Editing a nanobody against UPF0342 protein HMPREF9707_00361

The target was UPF0342 protein HMPREF9707_00361 from Falseniella ignava: MSDTNIYDTANQLEREIRESSQYNALKEAFERIQANETSKKLFEEFSELNVKLQSQQVSGQEMEEADLEKIQALTEQVGLDELISDLILKEQQMSYLINDLNRVITQPLSDLYHK

The starting nanobody, numbered sequentially along its chain, was: QVQLVESGGGLVQAGGSLRLSCAVSGRILNNIVVGWFRQAPGKEREFVAGILRFGPVTYVADSAKGRFTISRDNAKNSVYLQMDSLKPEDTALYYCAARNFVLFGGWEPEEDYAYWGQGTQVTVSS

All structures here were computed rather than measured, so every effect on binding is a prediction.

Round 1 tried W107G in the binder's CDR3, where Trp107 lay against target Gln92 and also made a backbone hydrogen bond to it. With W107G applied, binding to the target was presumably reduced, and the starting design remained the current lead. The variant could not be placed reliably on the target. Glycine removes the whole indole ring and loosens the backbone, and either effect may have mattered.

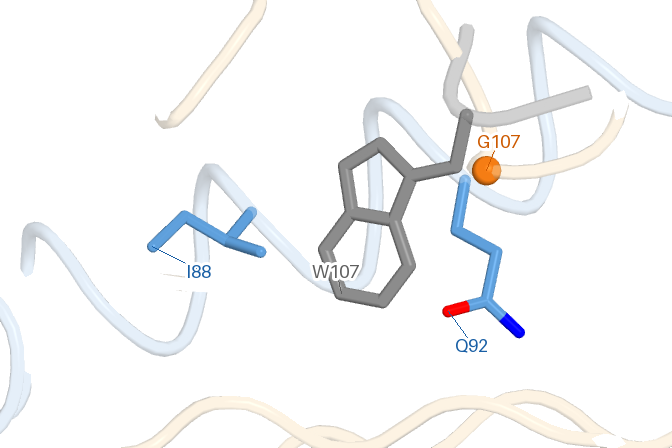
W107G is shown with the old side chain in gray, the new residue in orange, and target Ile88 and Gln92 in blue. Throughout, dashed lines are the polar contacts of just the one model drawn; the text follows the consensus of the predictions, so the two can differ.

Round 2 made G106R next door, where the binder's Gly106 only grazed target Gln92 and Ser95. The change seemed to hurt predicted binding and was dropped. Again no trustworthy bound arrangement emerged, so there were no contacts to interpret. A long, charged arginine may have been hard to accommodate, or the loop may have needed glycine's backbone freedom.

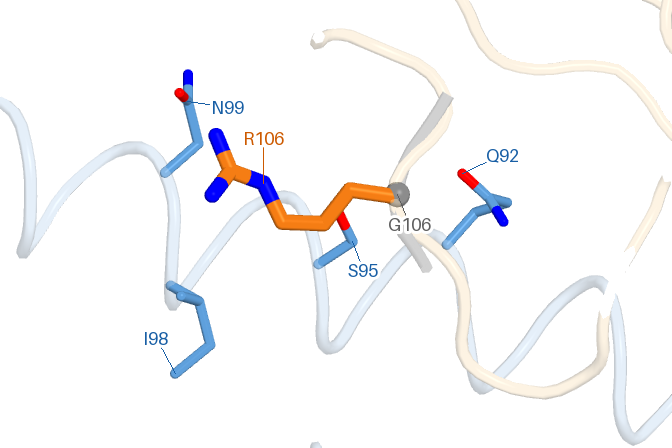
G106R is overlaid on the earlier design's pose, with target Gln92, Ser95, Ile98 and Asn99.

Round 3 tested F104Y in CDR3, where Phe104 made a backbone hydrogen bond to target Glu91. In short, F104Y likely left binding unchanged, and it was not kept. Tyr104 had only faint contact with Glu91, while the binder's Asn30 gained a hydrogen bond to target Asn50. The loss and the gain may have offset each other.

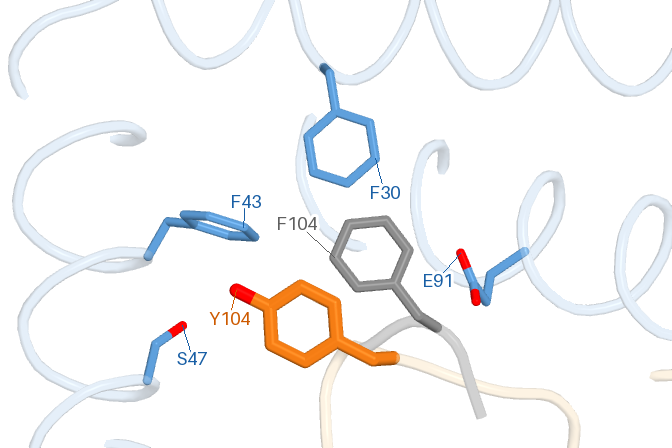
F104Y is shown with target Phe30, Phe43, Ser47 and Glu91.

Round 4 returned to the binder's Trp107, with its packing and backbone hydrogen bond to target Gln92, this time with W107Y. The edit likely made a poorer binder than the current lead and was discarded. As with glycine, the complex could not be modelled with confidence. An aromatic ring alone was apparently insufficient, which suggested that tryptophan's size or shape mattered in this design.

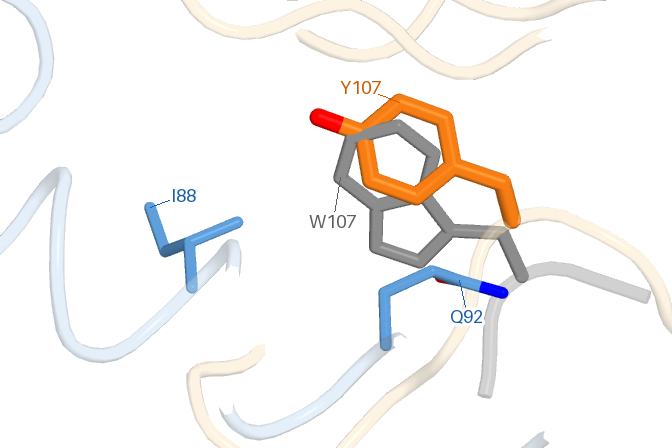
W107Y is shown with target Ile88 and Gln92.

Round 5 introduced G105S at a CDR3 glycine that brushed target Glu91 and Gln92. Given G105S, the variant was expected to equal the current lead in binding, and the glycine stayed. Ser105 made only slight contact with Gln92. There seemed to be room for a small polar side chain, but little for it to do.

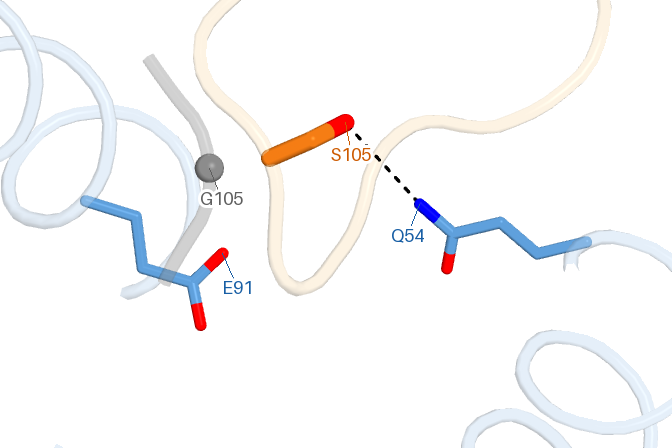
G105S is shown with target Gln54 and Glu91.

Round 6 made N100L in CDR3, where Asn100 had marginal contact with target Gln54 and Gln57. With N100L applied, binding was presumably enhanced, and this variant became the current lead. Leu100 settled against target Leu53 and Gln54. Elsewhere, the binder's Asn31 replaced its Ile32 against target Thr75, and its Phe54 lost contact with target Glu76. The gain probably came from nonpolar packing, since leucine can cover both another leucine and the methylene groups of a glutamine.

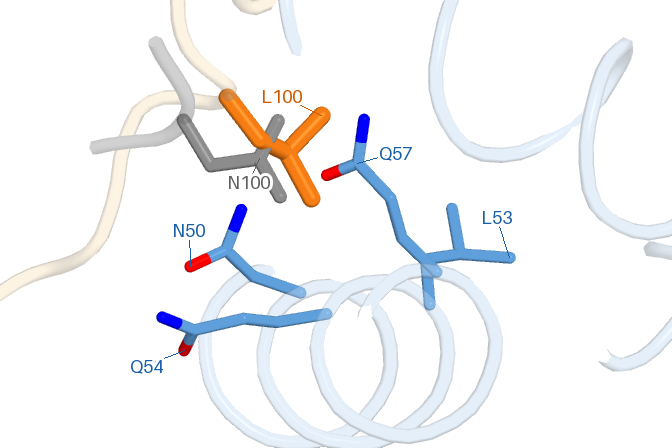
N100L is shown with target Asn50, Leu53, Gln54 and Gln57.

Round 7 tried L100T, replacing the leucine that now rested on target Leu53 and Gln54. The change seemed to hurt modelled binding, so leucine was retained. Thr100 scarcely reached Gln54, and the binder shifted on the target. Its Arg27 and Leu29 gained contacts, but its Asn31 left target Thr75 and its Phe101 lost a backbone hydrogen bond to target Asn50. Threonine, short and branched close to the backbone, probably could not span the gap to Leu53.

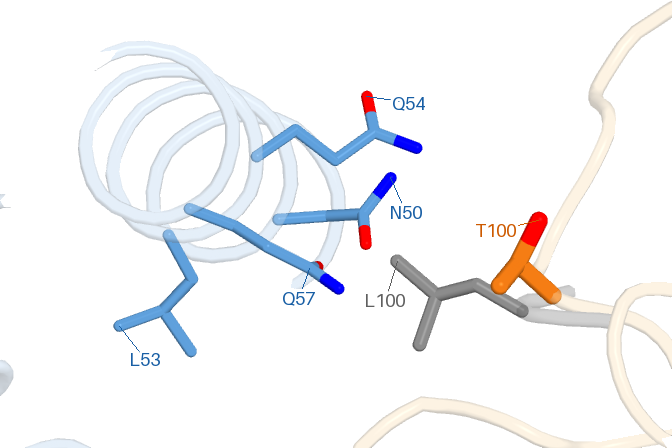
L100T is shown with target Asn50, Leu53, Gln54 and Gln57.

Round 8 moved to CDR1 with N30S, where Asn30 leaned on target Gln72. The prediction for N30S was, briefly, no real change in binding, and the edit was not adopted. Ser30 only skimmed target Gln72 and Thr75, suggesting that the asparagine's packing contributed little at this stage.

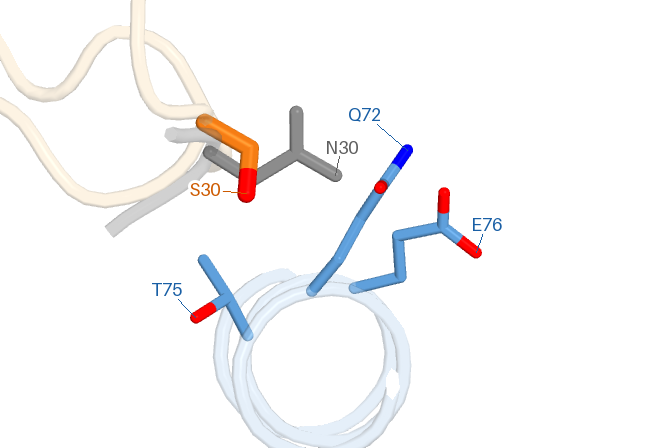
N30S is shown with target Gln72, Thr75 and Glu76.

Round 9 repeated G105S, now in the design carrying Leu100, where the binder's Gly105 made a backbone hydrogen bond to target Gln92. The result was likely a binder on par with the current lead, which stayed in place. Ser105 preserved that bond. Main-chain bonds can survive a side-chain swap if the loop keeps its shape, which probably explained the tolerance.

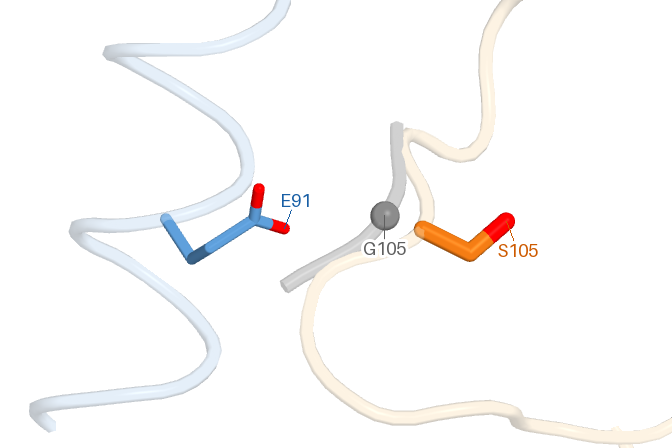
G105S is shown with target Glu91.

Round 10 tested P56S in CDR2, where Pro56 lightly touched target Gly79 and Ser85. Given P56S, the variant was expected to match the current lead in binding, and it was not carried forward. Ser56 kept only a glancing contact with Gly79. Neither proline's rigid ring nor its slight contact with Ser85 appeared important.

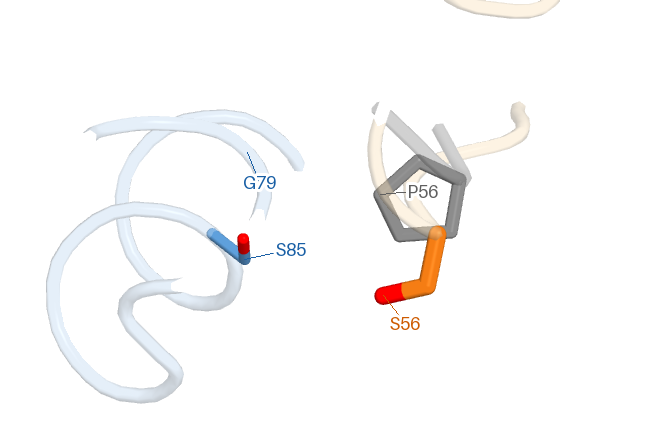
P56S is shown with target Gly79 and Ser85.

Round 11 made L100Q, again replacing the binder leucine that sat against target Leu53 and Gln54. With L100Q applied, binding was presumably weakened, and Leu100 stayed. Gln100 merely brushed target Gln54 and Gln57, much as the original asparagine had, and the contacts at target Thr75 and Glu76 reverted to their starting pattern. Glutamine is long enough to reach, so the comparison with asparagine, threonine and leucine suggested that this site rewarded nonpolar bulk more than length alone.

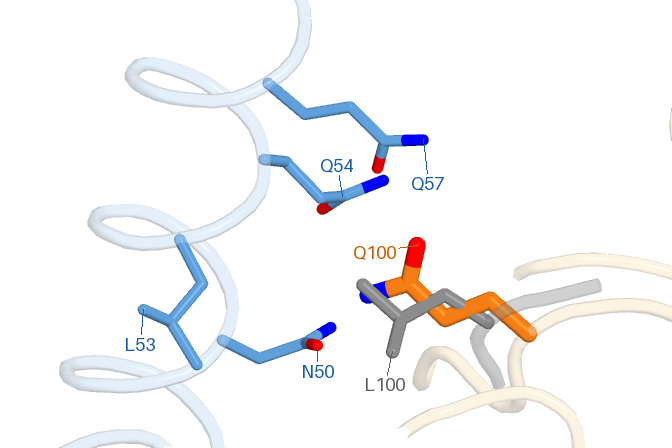
L100Q is shown with target Asn50, Leu53, Gln54 and Gln57.

Round 12 tried F101Y in CDR3, where Phe101 nestled against target Phe46 and Ile88 and made a backbone hydrogen bond to target Asn50. The change seemed to help predicted binding, and it joined N100L in the current lead. Tyr101 kept the ring packing and formed a hydrogen bond to target Glu91, while Asn50 now bonded to the binder's Asn31 instead. The binder's Leu29 and Asn30 gained contacts with target Gln72, although its Val57, Asp62 and Gly105 gave up interactions. Tyrosine plausibly suited a hydrophobic patch with an acidic residue at its rim, though the CDR1 changes may also have contributed.

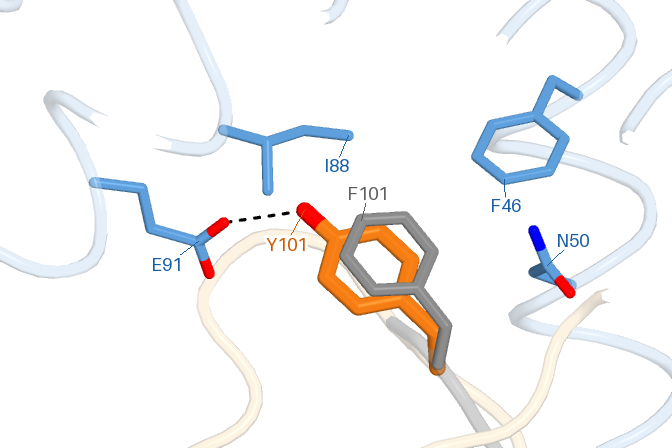
F101Y is shown with target Phe46, Asn50, Ile88 and Glu91.

Round 13 made V102L at the next binder position, where Val102 fitted against target Asn50, Val51 and Gln54. Put simply, V102L likely gave far worse binding, and it was rejected. Leu102 held on to Gln54 alone. Contacts grew around CDR2, but the binder's Leu29 came away from target Leu68 and Gln72, and its Asn30 lost a backbone hydrogen bond to Gln72. The longer side chain probably fitted poorly against this helix and disturbed the seating of CDR1, despite being chemically similar to valine.

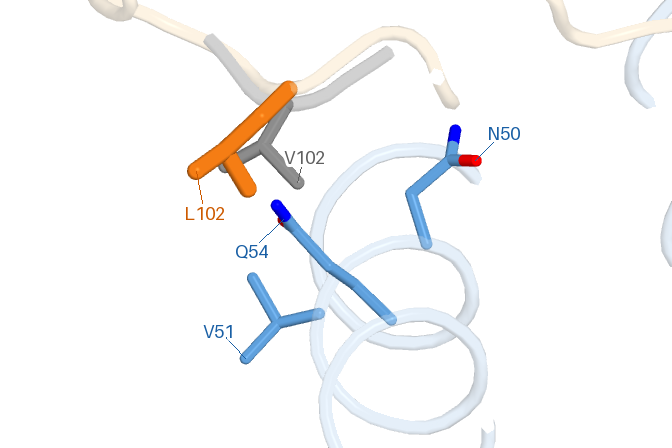
V102L is shown with target Asn50, Val51 and Gln54.

Round 14 introduced G55L in CDR2, where Gly55 had no consistent contact with the target. The edit likely made a far better binder than the current lead, and the variant took its place. Leu55 lay against target Ser85 and Ile88. The binder also gained packing from Leu29 to target Ile71, and hydrogen bonds from Asn30 to the backbone of target Gln72 and from the Thr58 backbone to target Gln92. Filling unused space with a nonpolar side chain probably outweighed the accompanying losses: binder Val57 left Ile88, Trp107 stopped packing against Gln92, and Tyr101 lost its bond to target Glu91.

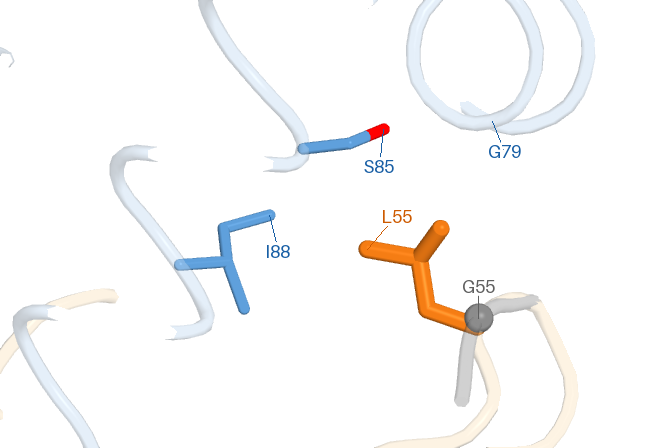
G55L is shown with target Gly79, Ser85 and Ile88.

Round 15 tested Y101D, replacing the binder ring that still rested on target Phe46 and Ile88. Given Y101D, the variant was expected to fall far short of the current lead in binding, and tyrosine was kept. Asp101 only grazed target Asn50. The binder's Leu103 moved from target Leu87 onto Phe46 and Ile88, while its Phe54 lost contact with Phe46. A short, charged side chain is costly to strip of water and was probably a poor substitute for either aromatic ring on this hydrophobic patch.

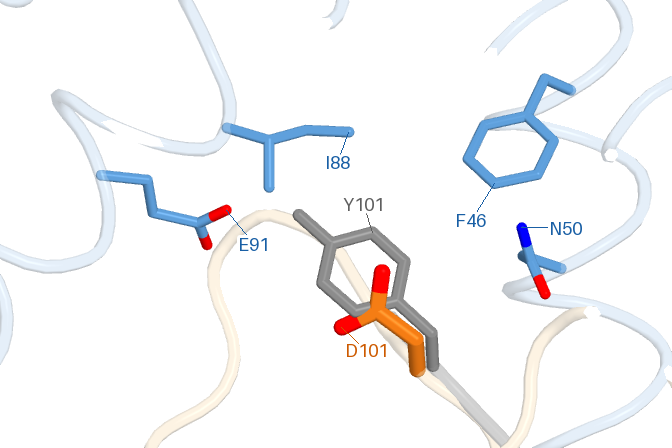
Y101D is shown with target Phe46, Asn50, Ile88 and Glu91.

Round 16 made L29N in CDR1, where Leu29 stretched across target Leu68, Ile71 and Gln72. With L29N applied, binding was presumably reduced, and the edit was dropped. Asn29 retained just a faint contact with Gln72. The binder's Ile28 replaced its Arg27 against Leu68 and its Leu55 reached target Gly79, but its Asn30 lost a backbone hydrogen bond to Gln72 and its Phe54 left target Phe46. Asparagine is close to leucine in shape, so its polarity was the likely problem on this largely nonpolar helix face.

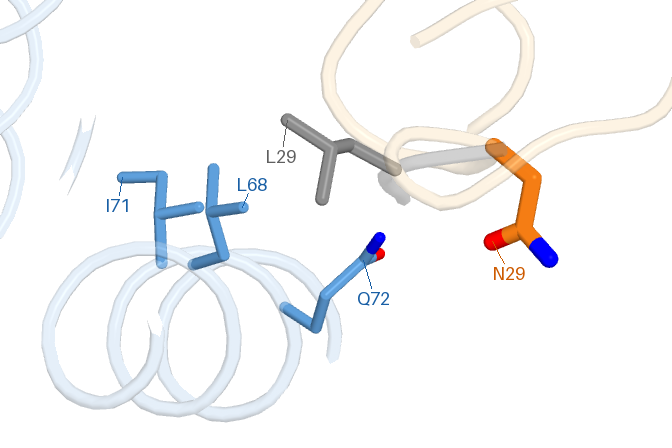
L29N is shown with target Leu68, Ile71 and Gln72.

The best design overall carried G55L, N100L and F101Y and was predicted to bind far better than the starting nanobody: QVQLVESGGGLVQAGGSLRLSCAVSGRILNNIVVGWFRQAPGKEREFVAGILRFLPVTYVADSAKGRFTISRDNAKNSVYLQMDSLKPEDTALYYCAARLYVLFGGWEPEEDYAYWGQGTQVTVSS

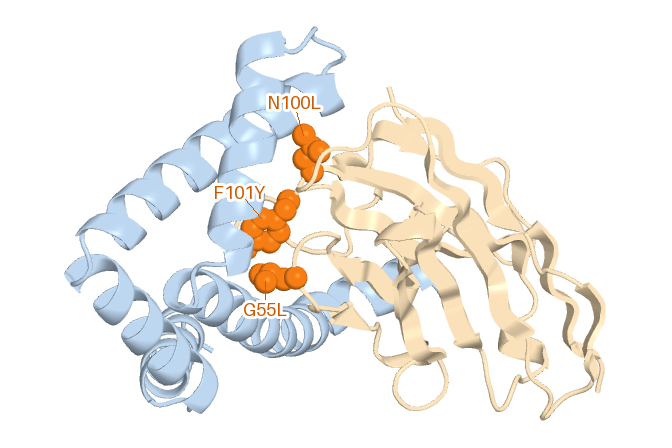
The final complex is shown with the target in pale blue, the binder in pale orange, and the side chains changed by G55L, N100L and F101Y as orange spheres.

The final interface was modelled with confidence, and the predictions favored well-fitted nonpolar side chains against the target's helices. In CDR3, that meant leucine at 100 against target Leu53 and Gln54, compact valine at 102 against target Asn50, Val51 and Gln54, and an aromatic ring at 101 against target Phe46 and Ile88. Tyrosine was the preferred ring, although its bond to target Glu91 did not persist. The other loops did best with leucine at 55 against target Ser85 and Ile88, and leucine at 29 against target Leu68, Ile71 and Gln72. Salt bridges from binder Arg27 and Asp62 to target Glu65 and Arg103, respectively, accompanied this packing but were never tested by an edit.

The predictions were indifferent to serine at binder positions 30, 56 and 105 and to tyrosine at 104, in the designs where these were tried. They favored keeping Gly106 and Trp107, though both were probed only in the starting design. They argued against polar replacements for the leucines at 29 and 100, and most strongly against aspartate at 101 and the extra bulk of leucine at 102.